Mutations in a minibinder against Immunity protein 42

The target was Immunity protein 42 from Bacteroidales, possibly a single domain of it: MIIGDPYKFAFWIDIVPEWNDDDSTWINGIFCLCINGKIYPCVATSTLNSEIPILLDGWYRYSMPCENEVLFQASKMDAVKNLLEITFPANGSEDYRYKLSTPTIEDNDVYSFVLDHNDEVRILVVTASYDNNSLEIDETKIDEITIRKSEMRSMISELDSFYQRMISNKQQCD

The starting design was a 72-residue minibinder: MEVFYDPEDETVYVYKHGRWHEIEASEEELEEAFEEFIKRAGFADPDEFDDPEDVQLFLYYFYLMKRRERRR

Predicted starting complex, target first:
Amino acid sequence: MIIGDPYKFAFWIDIVPEWNDDDSTWINGIFCLCINGKIYPCVATSTLNSEIPILLDGWYRYSMPCENEVLFQASKMDAVKNLLEITFPANGSEDYRYKLSTPTIEDNDVYSFVLDHNDEVRILVVTASYDNNSLEIDETKIDEITIRKSEMRSMISELDSFYQRMISNKQQCD
Amino acid sequence: MEVFYDPEDETVYVYKHGRWHEIEASEEELEEAFEEFIKRAGFADPDEFDDPEDVQLFLYYFYLMKRRERRR
Repeated sequence: MIIGDPYKFAFWIDIVPEWNDDDSTWINGIFCLCINGKIYPCVATSTLNSEIPILLDGWYRYSMPCENEVLFQASKMDAVKNLLEITFPANGSEDYRYKLSTPTIEDNDVYSFVLDHNDEVRILVVTASYDNNSLEIDETKIDEITIRKSEMRSMISELDSFYQRMISNKQQCD
Repeated sequence: MEVFYDPEDETVYVYKHGRWHEIEASEEELEEAFEEFIKRAGFADPDEFDDPEDVQLFLYYFYLMKRRERRR
């Protein structure tokens, strides 16, 4: 299932029955970001009933996306560098208020951020691996898209509806 | 990644990216968060979380949510 416009910004989410046993505690499937017609990350097994609530909670409980005019207007390279320093600093406390990527996405070397300014949302993604406890950032590996905040809200609502149906079906089989 | 809770320190410890990270949490706070997590993940029975890897997954989820909280 594709939620949003895969040539702009979308979620790709599907349950993969072959990755799940009948009595599985967890629901395994696909959860990827689609940005500018590209998929982030490559296909990997995601635990949907832990990964998706992380994103939904960010939006409904923790007021994501967070406002930031400076990072919204910065170059993509400067924005990603600063967002990585806020989110994954070398020292001190981590701050996940801008983090869009979930643990499985990050395990596949993809880090993504979301922030807003006015009625627009800036989504950034970088493909990078930790090497010697730091990320080396290549500008050619950075991608971004700006969409309306109302478009993001509609996508989150549709994701929430999909998730609630998925959990309802699991509970009926339990 | 390695995640655990030390009730004596009232702290969740997370090892990632070459260093330890910490967040304070009372046992009561963790119990409330766990009940909510179970409900949202669609489990009918908390006893389904007897696998150490499942406990680590919950503790990391808790850490993620706490890192999104805005503090004044």

The site included a helical face of the target (Asn49 to Arg61), an exposed Trp26 and a loop running from Phe88 to Lys99. The binder laid its two helices across the helical face and Trp26, while its strands and the end of helix 2 met the loop. All structures and binding outcomes here were computed predictions, and none was measured experimentally.

1. Ala41Ile with Glu69Arg scored level with the starting design, which remained the current lead. In helix 1, Ile41 kept the backbone hydrogen bond to target Asn49 and reached target Trp26, although binder Phe43 lost contact with that ring. In helix 2, Arg69 left target Tyr62 for Ser63 and Cys66, but lay near the like charge of target Arg97.

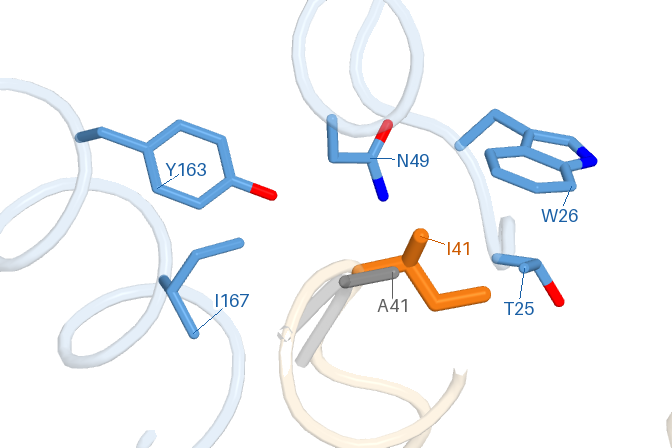
Ala41Ile near target Trp26 and Asn49, with the old side chain gray, the new one orange and target residues blue. Only one of the repeated predictions is pictured each time, with dashes for its possible hydrogen bonds; some don't hold up in repeat predictions, and the text doesn't count them.

2. Ala41Lys with Phe43Tyr was strongly disfavored by the calculation, and no reliable pose emerged. Ala41 had rested against target Asn49, and the loop residue Phe43 against target Thr25, Trp26 and Lys170. The added charge or hydroxyl may have been hard to accommodate there.

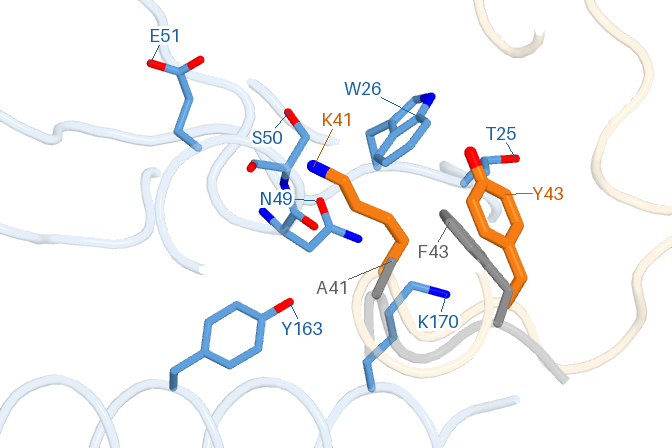
Ala41Lys and Phe43Tyr, overlaid on the earlier pose, near target Thr25, Trp26, Asn49 and Lys170.

3. Arg67Val with Glu69Ala, both in helix 2, was predicted to strengthen binding and became the current lead. Val67 still lay against target Glu94 and Tyr96, and the hydrogen bond to the Tyr96 backbone passed from binder position 67 to Arg68. Ala69 only grazed target Tyr62. Shorter side chains may have let the helix settle against the loop, but neither mutation was tested alone.

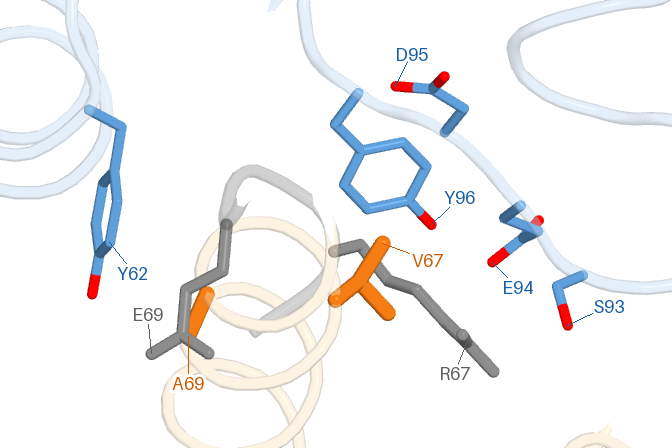
Arg67Val and Glu69Ala beside target Tyr62, Glu94 and Tyr96.

4. The mutant Arg19Glu, Phe37Ile, Arg71Lys scored far below the current lead and could not be placed with confidence. From strand 3, Arg19 had hydrogen-bonded to the backbone of target Pro89, Ala90 and Gly92. Glutamate cannot donate such bonds to carbonyls, a plausible cause, although Phe37Ile also removed a ring that had touched target Trp26. Arg71Lys preserved the charge near target Arg97.

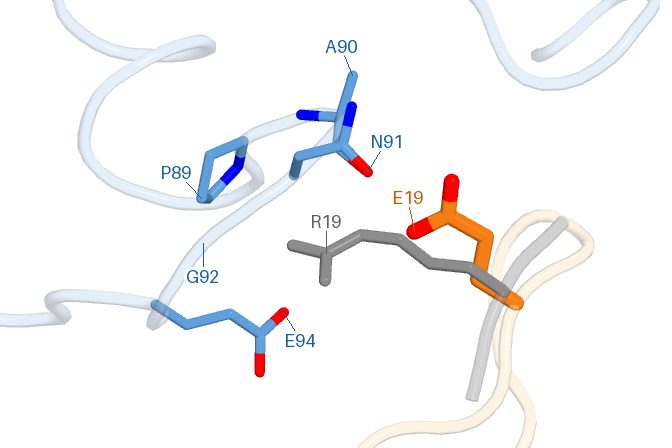
Arg19Glu at target Pro89, Ala90, Asn91 and Gly92.

5. Arg40Gln, Phe43Val and Tyr63Phe together were much less likely to bind, by the model, and left the pose uncertain. They removed the charge paired with target Asp57, the ring against target Trp26 and the hydroxyl bonded to target Glu94, respectively. Their separate costs could not be resolved.

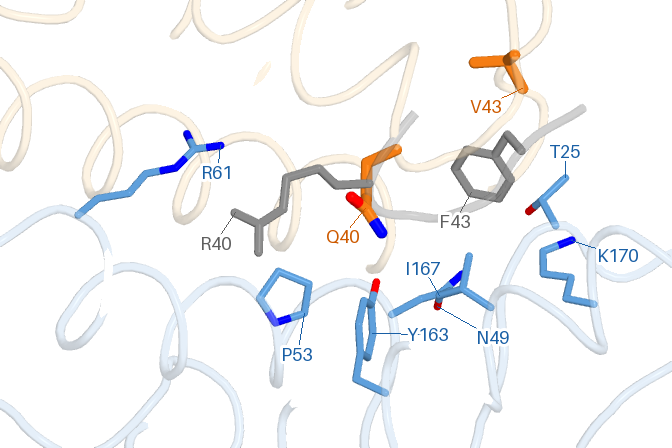
Arg40Gln and Phe43Val, overlaid on the earlier pose, near target Thr25, Pro53, Tyr163 and Lys170.

6. Glu36Gln with Arg68Leu left predicted binding about unchanged and was not retained. Gln36, in helix 1, gave up the salt bridge to target Arg61. Leu68 still contacted target Tyr62 and Tyr96, shedding both the hydrogen bonds to the target backbone and the like-charge approach to target Lys99. Neither original charge appeared essential.

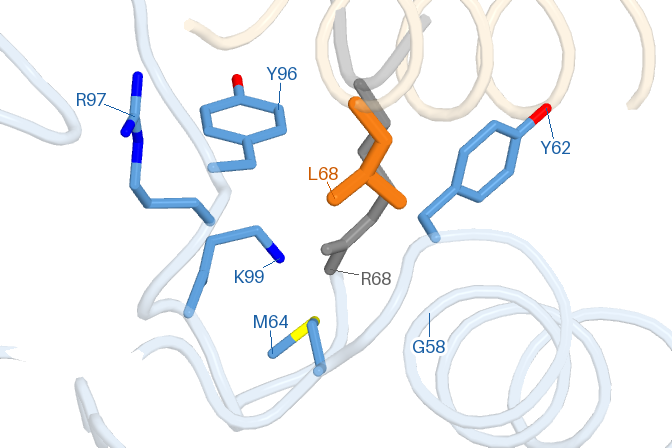
Arg68Leu among target Tyr62, Tyr96 and Lys99.

7. Leu57Lys, Tyr61Phe and Val67Glu, all in helix 2, were predicted to weaken binding greatly. Lys57 stayed on target Trp26 and exchanged contact with target Ser50 for a hydrogen bond to Thr47. Phe61 still touched target Ile54 but lost the hydrogen bond to target Asp57. Glu67 kept target Tyr96 but no longer touched Glu94, perhaps through charge repulsion.

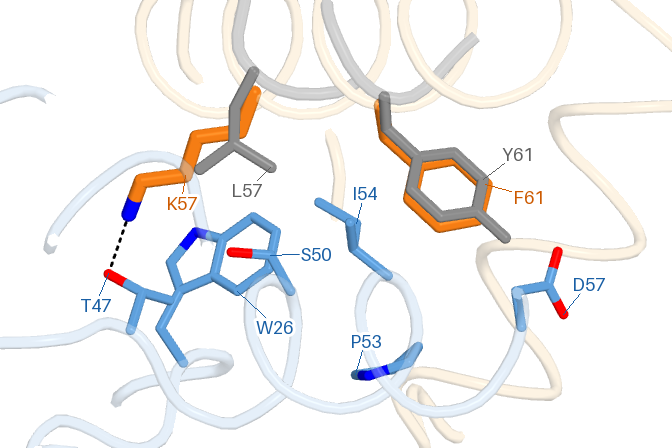
Leu57Lys and Tyr61Phe facing target Trp26, Thr47, Ile54 and Asp57.

8. The calculation heavily disfavored Ala41Tyr with Leu57His and Arg68Leu. Tyr41 left target Asn49 for Pro53, Leu56, Asp57 and Tyr163, while binder Phe37 came off target Trp26. His57 still touched that tryptophan, and Leu68 sat as in mutant 6, where it was tolerated. The bulky tyrosine may have displaced helix 1, so that its new contacts came at the expense of existing ones.

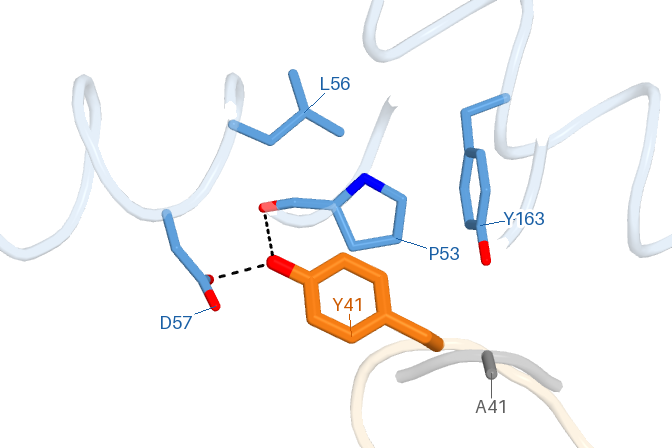
Ala41Tyr, with the old binder overlaid on the new pose, near target Pro53, Leu56, Asp57 and Tyr163.

9. Phe37Val, Phe49Tyr and Met65Leu together scored far below the current lead, with no dependable pose. Both phenylalanines, one in helix 1 and one in the following loop, had lain against target Trp26, whereas Met65 in helix 2 had only brushed target Tyr62. Disturbed packing around the tryptophan was one possible explanation.

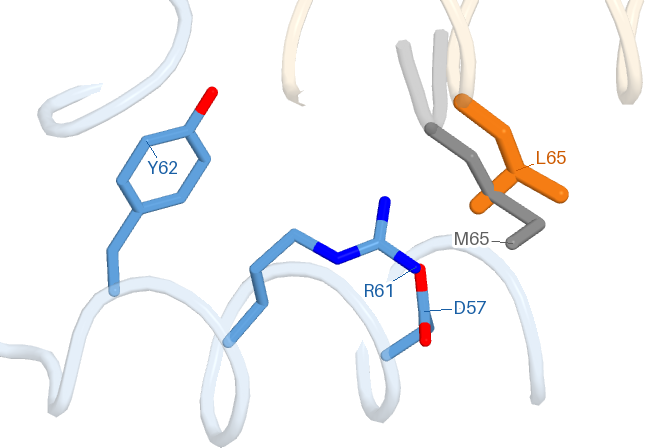
Met65Leu near target Asp57, Arg61 and Tyr62.

10. Phe37Ala with Phe49Tyr was predicted to weaken binding, though less severely. Tyr49 stayed on target Trp26, but Ala37 made no consistent target contact, and binder Phe58 now touched the tryptophan. Together with mutants 4 and 9, this suggested that position 37 benefited from a large ring.

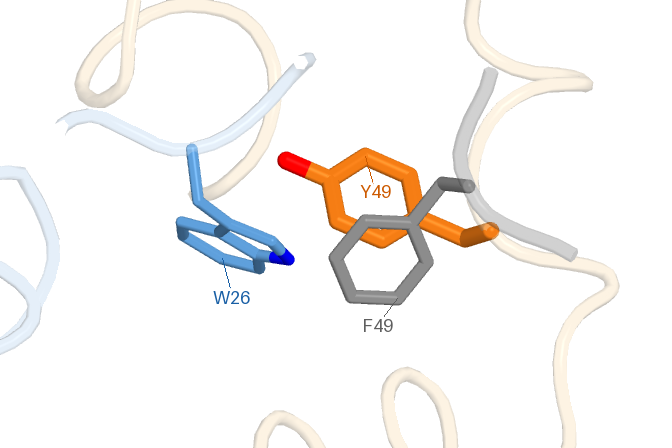
Phe49Tyr beside target Trp26.

11. Arg19Met with Tyr63Leu was far less likely to bind, by the model, and yielded no trustworthy pose. These nonpolar side chains could not reproduce the hydrogen bonds from Arg19 to the target's loop backbone or from Tyr63 to target Glu94. Each position had now been changed in separate, strongly disfavored mutants, though never alone.

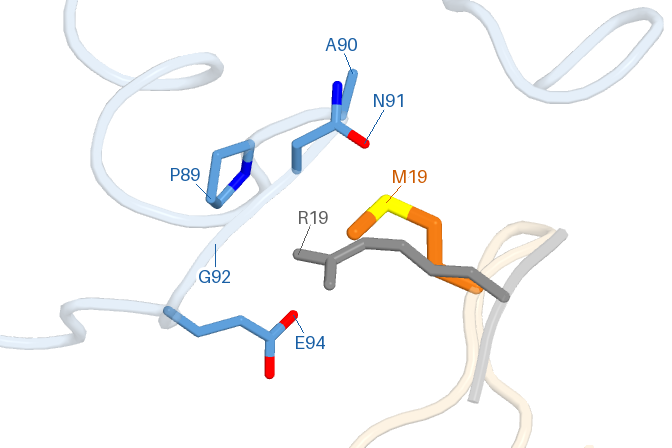
Arg19Met, overlaid on the earlier pose, near target Pro89, Ala90, Gly92 and Glu94.

12. Lys16Leu, Met65Leu and Ala69Tyr were strongly disfavored as a set, and the binder's placement was unresolved. From strand 2, Lys16 had touched target Phe88, formed a salt bridge with Glu94 and hydrogen-bonded to Tyr96. Leucine could not supply those polar bonds, but crowding of target Tyr62 by the other mutations was also possible, and Met65Leu was shared with mutant 9.

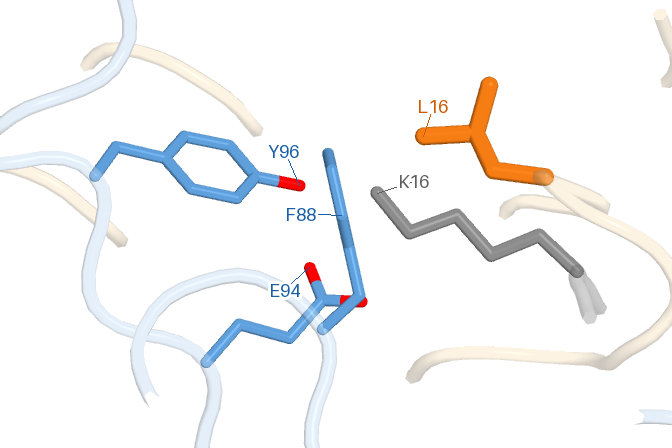
Lys16Leu near target Phe88, Glu94 and Tyr96.

13. Glu36Arg, Phe49Leu and Leu64Glu scored above the current lead and replaced it. In helix 2, Glu64 lost target Pro103 but kept Ile54 and Tyr96 and formed a salt bridge with target Lys99. Leu49 maintained the contact with target Trp26. Arg36 traded a salt bridge with target Arg61 for a like-charge approach, which did not explain the gain. The new ion pair may have contributed, but it was not isolated.

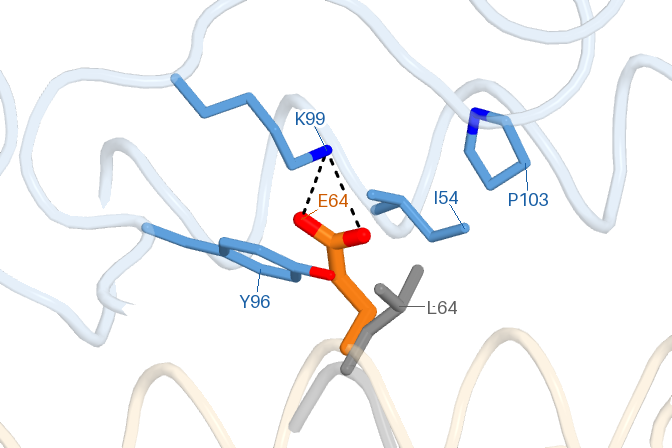
Leu64Glu among target Ile54, Tyr96, Lys99 and Pro103.

14. Lys16Arg, Val55Ile and Leu57Tyr were neutral in the calculation and were not carried forward. Arg16 kept target Phe88 and Tyr96 while moving its salt bridge from target Glu94 to Glu106. Tyr57 preserved the leucine's contacts and added a hydrogen bond to target Thr47. Position 55, in helix 2, made no lasting target contact with either residue.

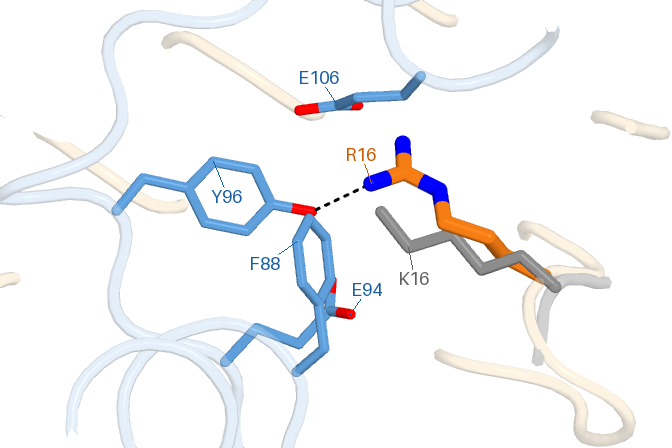
Lys16Arg near target Phe88, Glu94, Tyr96 and Glu106.

15. Ile38Val, Leu57Tyr and Arg71Ser scored about the same as the current lead, which stood. Position 38, in helix 1, remained out of steady contact, and Tyr57 again bonded to target Thr47. At the end of helix 2, Ser71 removed a like charge near target Arg97 and hydrogen-bonded to target Asp95 and Arg97. These apparently useful bonds brought no net predicted gain.

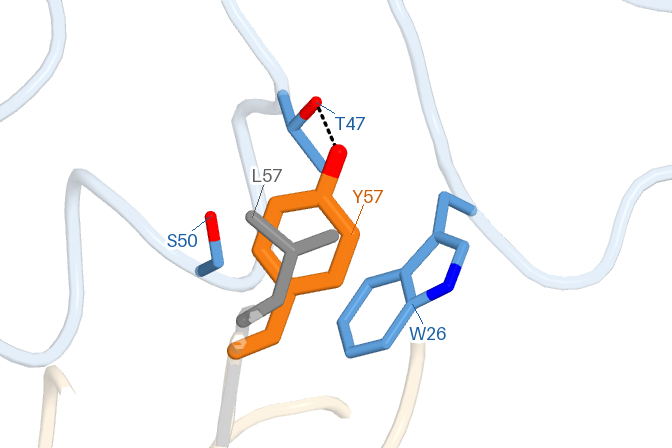
Leu57Tyr against target Trp26, Thr47 and Ser50.

16. Lys16Met, Arg40Asn and Leu57His made little difference to predicted binding and were not adopted. Met16 lay against target Phe88 and Glu94 without polar bonds, Asn40 replaced the salt bridge to target Asp57 with a hydrogen bond, and His57 bonded to target Ser50. Binder Arg19 lost part of its hold on the loop. This tolerance suggested that lost charge at positions 40 and 16 did not alone explain mutants 5 and 12, nor His57 mutant 8.

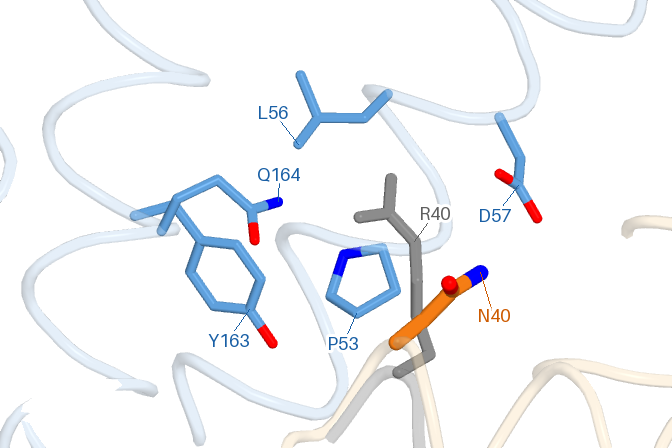
Arg40Asn near target Pro53, Asp57 and Tyr163.

The best design was mutant 13, which carried Glu36Arg, Phe49Leu, Leu64Glu, Arg67Val and Glu69Ala. It scored above the starting design, and its interface was predicted with confidence.

Its sequence was: MEVFYDPEDETVYVYKHGRWHEIEASEEELEEAFERFIKRAGFADPDELDDPEDVQLFLYYFYEMKVRARRR

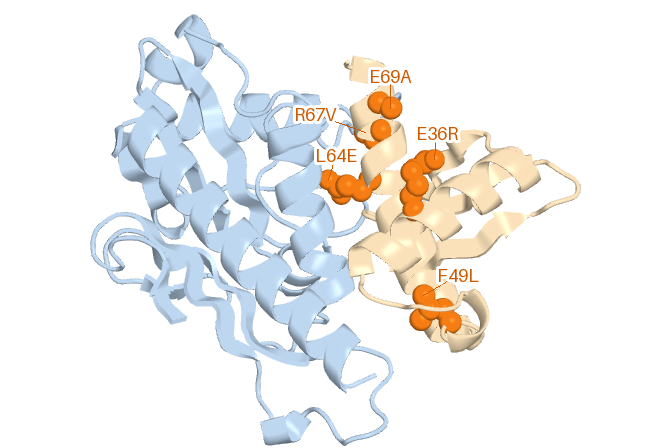
The final complex, with the target pale blue, the binder pale orange and side chains that differ from the start as orange spheres.

The predictions favored nonpolar packing around target Trp26, from phenylalanines at binder positions 37 and 43 and leucine or phenylalanine at 49. They also favored hydrogen-bond donors at the binder's Arg19, Tyr61 and Tyr63, facing the target's Pro89 to Gly92 backbone, Asp57 and Glu94, respectively. The favored mutants placed an acidic residue at binder position 64, beside target Lys99, and compact, uncharged residues at 67 and 69. Binder positions 16, 36, 40, 57 and 68 each accepted some change in chemistry.

Because mutations always came in groups, the changes to avoid were likewise inferred. Disfavored mutants shrank binder Phe37, replaced Arg19 or Phe43, removed the hydroxyl of Tyr61 or Tyr63, or introduced lysine or tyrosine at 41, leucine at 65 or glutamate at 67. Overall, the calculation favored preserving the packing on the target's tryptophan and the hydrogen bonds to its loop over simply adding contacts.